# Varying a nanobody against a Nif11 domain-containing protein

The starting design is a 121-residue nanobody (VHH) set against a mostly helical surface of a Nif11 domain-containing protein from Synechococcales. All structures and binding effects described here are computed, not measured.

Target sequence: MSSNAAALYAQISSNPEQTQALFRQALQDPSGAMESICGLGKQLGLPVTPEDVRTHLASLDDDDSNRWLVKARGGL

Starting nanobody: QVQLQESGGGLVQAGGSLRLSCTTSGFTGIIIGDSWFRQAPGEEREFVGAINSFAGLTDYADSVKGRFTISRDNAKNTFYLQMNSLKTEDTAVYYCARLYIDDRGRFELVWGQGTQVTVSS

The predicted pose of the binder on its target:
């Protein structure tokens, strides 16, 4: 929903090392990873809440045929 | 309720192969990634590998790169760890784990119960 979440997602996803580091963090420290994402948003002038992050990721999940592949992994 | 269950563990000779399965059920929410960890006696649980929902990127611990491969079968709600060229150092209890975002917007990590893999020389 928030344009900040979309912009933050684009910034993170354009940096493979940052994407990988956040992903590995989340696999070991889920709440800390959300804090890191929101902190990065604030640092970059793109403040987001955890709900903003969830809403944006859900829109990606709903947006294409990849939804049923991702949904079979996570939403079935 | 959310559940993960590993299967496919066992005894194998060094140089051999095994395929572990992680069957998932009861998920609601957005999956971020599916992963495997392992724990040898007296050691901390260590990351083995994972597959990320976005662009299907995989990530592996250096110790298993080129030997282990993660894959998914969405129709069966199952993801796999194919282990080739096994070494005695790979002996451990292997756990699958799933990272997802729940209805409240929180990252959650859920674990299976573990399956023993023993590699003999």
């Amino acid at each position: 929903m928030s344009s900040n979440a979309a912009a933050l997602y684009a910034q993170i996803s354009s940096n493979p090392e940052q994407t990988q580091a956040l992903f590995r963090q989340a696999l070991q420290d889920p709440s800390g990873a959300m804090e890191s994402i929101c902190g990065l948003g604030k640092q970059l002038g793109l403040p987001v809440t955890p709900e903003d992050v969830r809403t944006h990721l859900a829109s990606l999940d709903d947006d294409d045929s990849n939804r049923w592949l991702v949904k079979a992994r996570g939403g079935l | 309720q959310v559940q993960l269950q590993e299967s496919g563990g066992g005894l194998v000779q060094a140089g051999g192969s095994l395929r572990l399965s992680c069957t998932t059920s009861g998920f609601t929410g957005i999956i971020i990634g599916d992963s495997w960890f392992r724990q040898a006696p007296g050691e901390e649980r260590e990351f083995v590998g994972a597959i990320n929902s976005f662009a299907g990127l995989t990530d592996y611990a250096d110790s298993v790169k080129g030997r282990f491969t993660i894959s998914r079968d969405n129709a069966k709600n199952t993801f796999y760890l194919q282990m080739n060229s096994l070494k005695t150092e790979d002996t451990a209890v292997y756990y699958c784990a799933r990272l997802y975002i729940d209805d409240r917007g929180r990252f959650e990590l859920v674990w299976g119960q573990g399956t023993q893999v023993t590699v003999s020389s």

Numbering is sequential along each chain, with no antibody scheme. The binder's I32, A50 and N52 gather around target F23, while its S35, F37, L99 and L109 meet target L27. In CDR2, D59 pairs with target R24. In CDR3, F107 covers a nonpolar patch, and residues 101 to 103 engage target R54.

Each mutant is compared with the parent sequence, meaning the best design so far.

## The CDR2 rim and the nonpolar face of CDR3

S53->Q, in CDR2, is predicted to strengthen binding and is carried forward. Serine only grazes target V70, and glutamine only grazes target N66. Nearby, binder F54 gains contact with target L60, although the framework loses a contact with target L27 and a hydrogen bond to target R24. Any benefit may therefore be indirect.

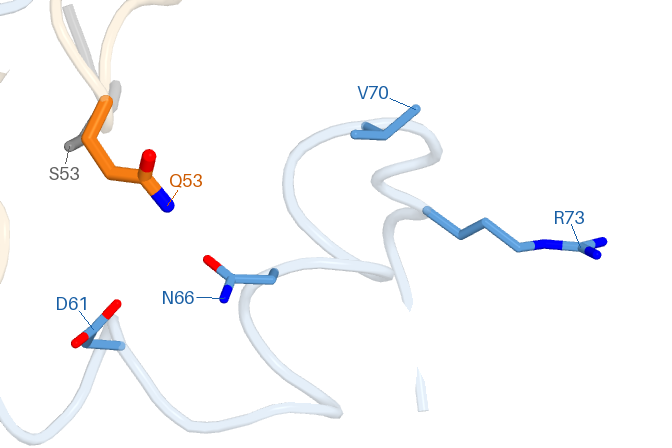
S53->Q near target D61, N66, V70 and R73, with the old side chain gray, the new one orange and target residues blue. These views use one predicted model apiece and draw its polar contacts as dashes; the text goes by what most predictions agree on, which may be fewer bonds.

F107->L, in CDR3, leaves the prediction about level, so F107 stays. The ring spans target A26, P30, A33, M34 and I37, whereas the smaller leucine keeps only P30 and the binder shifts. The contacts do not explain why that loss costs so little.

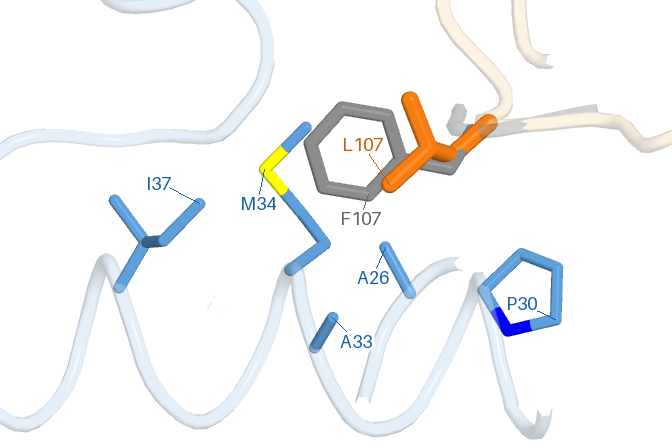
F107->L with target A26, P30, A33, M34 and I37.

A55->N, in CDR2, comes out ahead in the prediction and joins the parent sequence. Alanine brushes target T19, and asparagine brushes L69 as well. Binder F47 picks up target L27 while binder L99 lets go of target F23. A polar amide may suit this rim position, but such faint contacts give no clear cause.

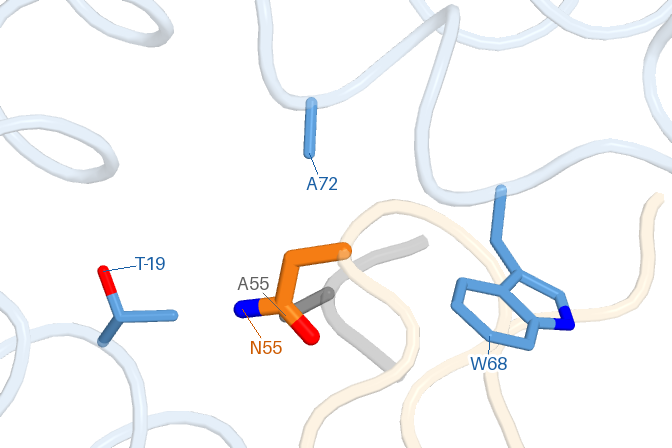
A55->N with target T19, W68 and A72.

L99->P, in CDR3, is computed to be unfavorable. Leucine rests against target A26 and L27, but proline reaches only L27, and binder I30 and F107 also lose packing. Proline's shorter reach and constrained backbone probably seat the loop less well.

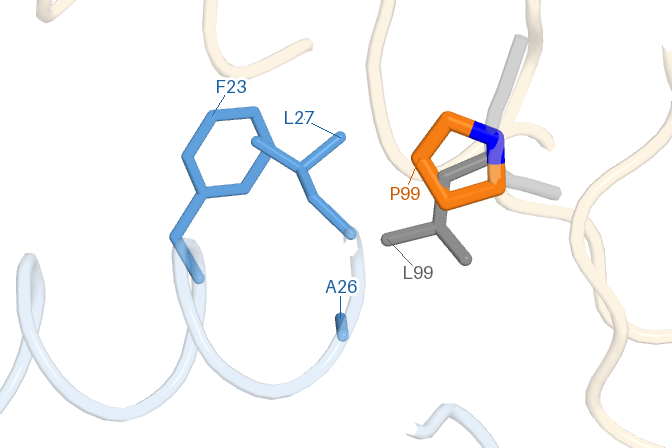
L99->P with target F23, A26 and L27.

## CDR2 along the target helix from T19 to R24

D59->K is predicted to weaken binding greatly. Aspartate lies against target Q20 and forms a salt bridge with target R24. With lysine, the binder cannot be placed reliably, so its new contacts are unknown. Repulsion between lysine and arginine is a likely cause.

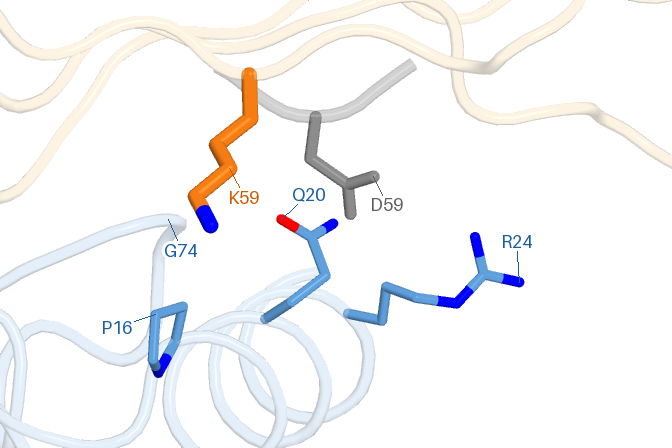
D59->K with target P16, Q20, R24 and G74.

The N52->S mutant falls behind in the prediction. Both side chains touch target F23, so no lost partner accounts for the result. The shorter serine may simply cover the ring less fully.

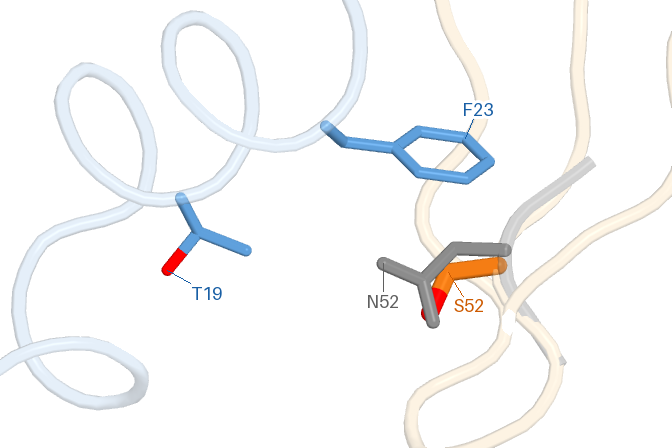
N52->S with target T19 and F23.

N55->F is computed to be unfavorable, and N55 remains. Where asparagine made only glancing contact, phenylalanine presses against target Y9, S13 and T19. Covering their hydroxyl groups with a nonpolar ring may cost more than the added packing returns.

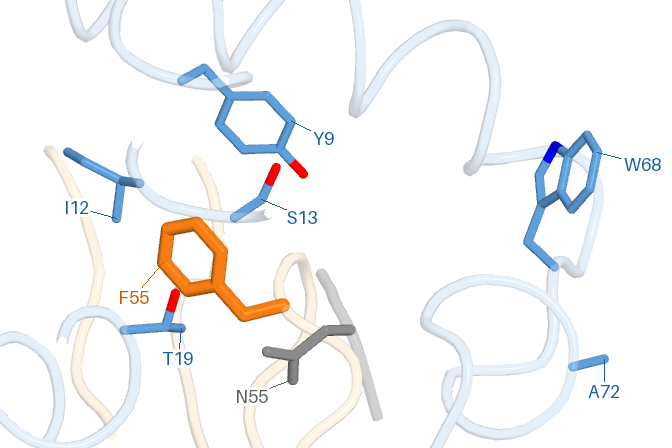
N55->F with target Y9, I12, S13, T19, W68 and A72.

Next door, G56->I is predicted to weaken binding. A faint contact with target W68 gives way to another with target Y9. Glycine allows backbone angles that a branched residue resists, so isoleucine may strain the loop for little gain.

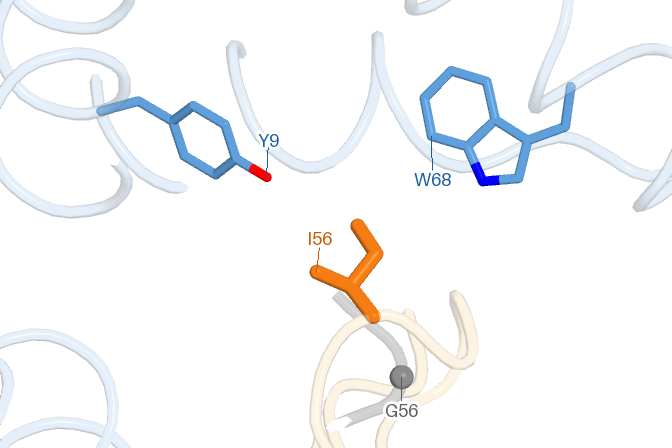
G56->I with target Y9 and W68.

## Around the target arginines R54 and R24

I101->V, in CDR3, makes little predicted difference and is not kept. Either side chain leans on target R54, which suggests that isoleucine's extra carbon adds little.

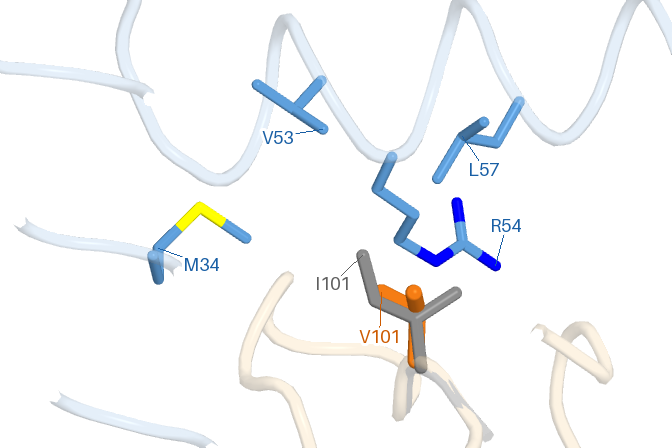
I101->V with target M34, V53, R54 and L57.

G105->A, also in CDR3, comes out far ahead in the prediction and enters the parent sequence. Glycine scarcely reaches target M34, P50 and R54, while alanine settles against P50 and R54, although binder F107 loses target A26. The methyl group plausibly fills a small gap, and it may also steady the loop.

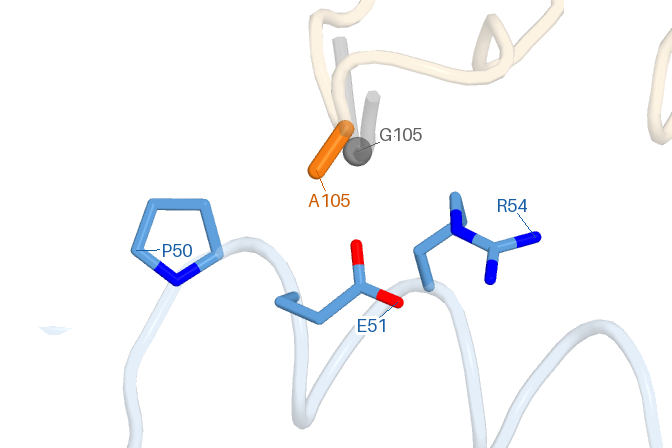
G105->A with target P50, E51 and R54.

D103->W is computed to be roughly neutral, so D103 stays. This CDR3 aspartate forms a salt bridge with target R54 in the starting design, but hardly meets it in the parent sequence. Tryptophan merely skims target E51 and R54, so neither charge nor bulk seems to matter much here.

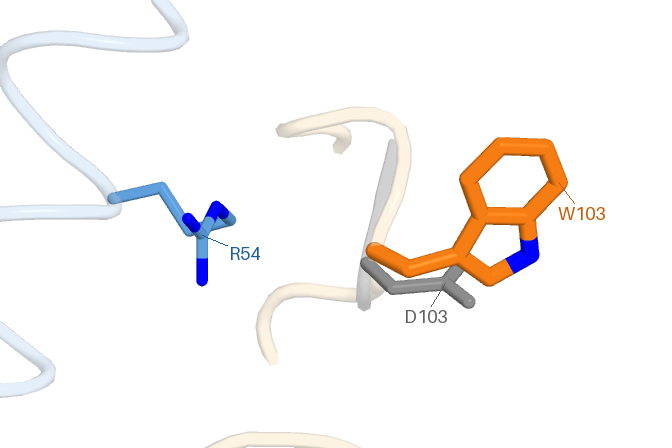
D103->W with target R54.

Back in CDR2, D59->G is predicted to weaken binding. The hydrogen bond to target Q20 and the salt bridge to target R24 disappear, glycine finds no lasting partner, and the binder shifts. Together with the lysine mutant, this suggests that the acid itself contributes: removing its charge is costly, and reversing it more so.

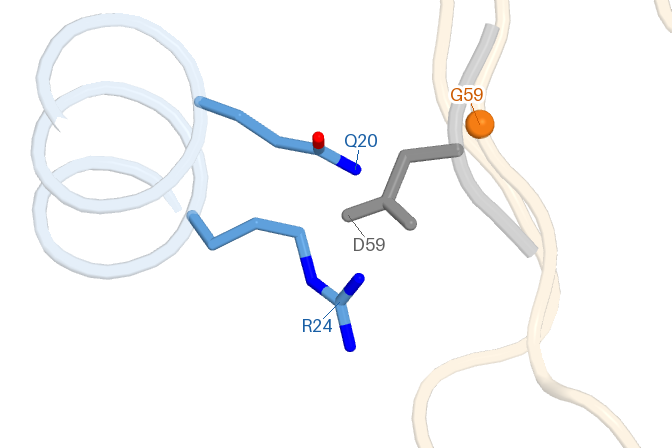
D59->G with target Q20 and R24.

A105->S comes out about even in the prediction, and alanine is retained. Serine keeps target P50 and R54 and adds E51, while the backbone of binder D102 gains a hydrogen bond to R54. The site appears to have room for a hydroxyl without rewarding it.

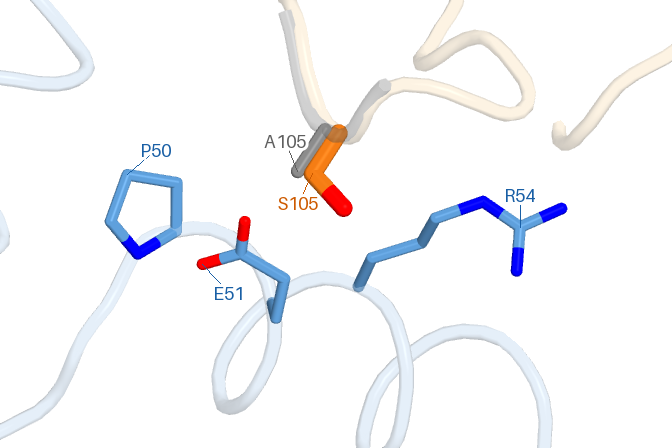
A105->S with target P50, E51 and R54.

At the same position, A105->L is computed to be unfavorable. Leucine reaches the same target residues as serine, but the binder moves and its I101 loses target R54. The series suggests a shallow space that glycine underfills and leucine overfills.

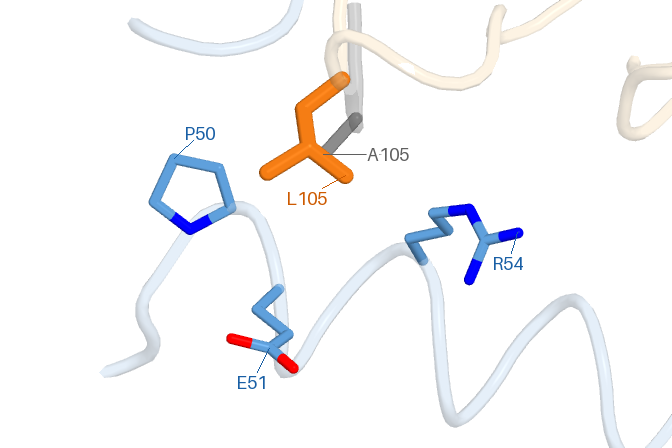
A105->L with target P50, E51 and R54.

## The target's P30 patch and the CDR2 rim

F107->Y leaves predicted binding essentially unchanged and is not adopted. Tyrosine holds target P30, A33, M34 and I37 and regains A26, while binder L109 loses target L27. The shared aromatic ring presumably does much the same job.

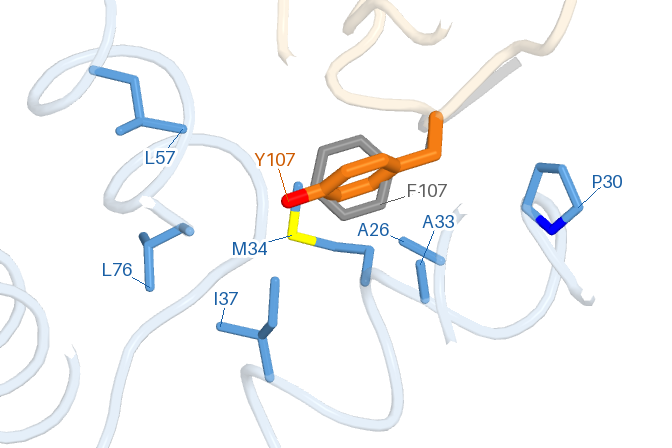
F107->Y with target A26, P30, A33, M34 and I37.

Q53->W is computed to be about neutral, leaving Q53 in place. Glutamine now lies just within reach of target L69 and R73, and tryptophan is similarly loose beside target D61, D64 and W68. None of the residues tried here finds a firm partner.

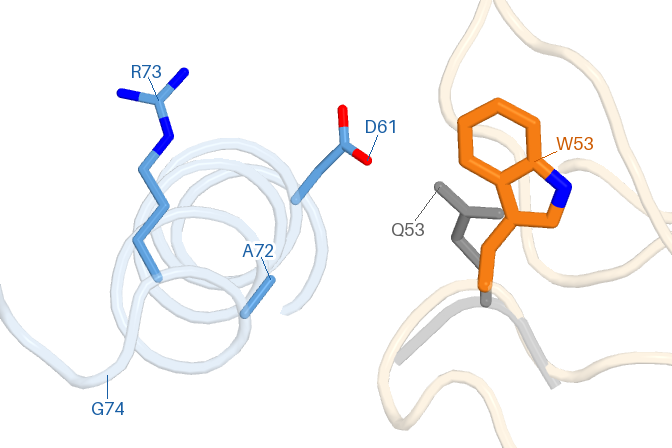
Q53->W with target D61, A72, R73 and G74.

## The whole interface

The best design is S53->Q + A55->N + G105->A. It comes out far ahead of the starting design in the prediction, with a confidently modelled interface.

Final nanobody: QVQLQESGGGLVQAGGSLRLSCTTSGFTGIIIGDSWFRQAPGEEREFVGAINQFNGLTDYADSVKGRFTISRDNAKNTFYLQMNSLKTEDTAVYYCARLYIDDRARFELVWGQGTQVTVSS

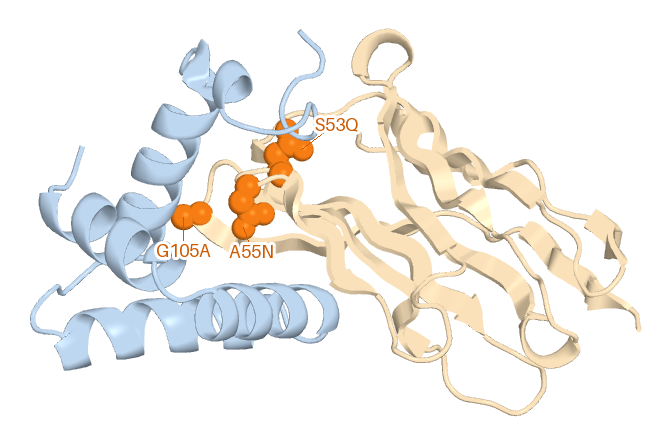
The final complex, with the target pale blue, the binder pale orange and side chains that differ from the start as orange spheres.

The predictions favor a binder that covers target F23 and L27 with mostly nonpolar side chains, keeps N52 and L99, and offers aspartate at position 59 to target Q20 and R24. Against target P50 and R54, they favor a small side chain at binder position 105, either alanine or serine. On the CDR2 rim, they prefer asparagine at 55, glycine at 56, and glutamine over serine at 53, where tryptophan does about as well as glutamine.

Other binder positions allow some choice: phenylalanine, tyrosine or leucine at 107, isoleucine or valine at 101, and aspartate or tryptophan at 103. The predictions argue against removing or especially reversing the charge at 59, shortening N52 to serine, placing proline at 99, leaving glycine at 105, and adding bulky nonpolar side chains at 55, 56 or 105.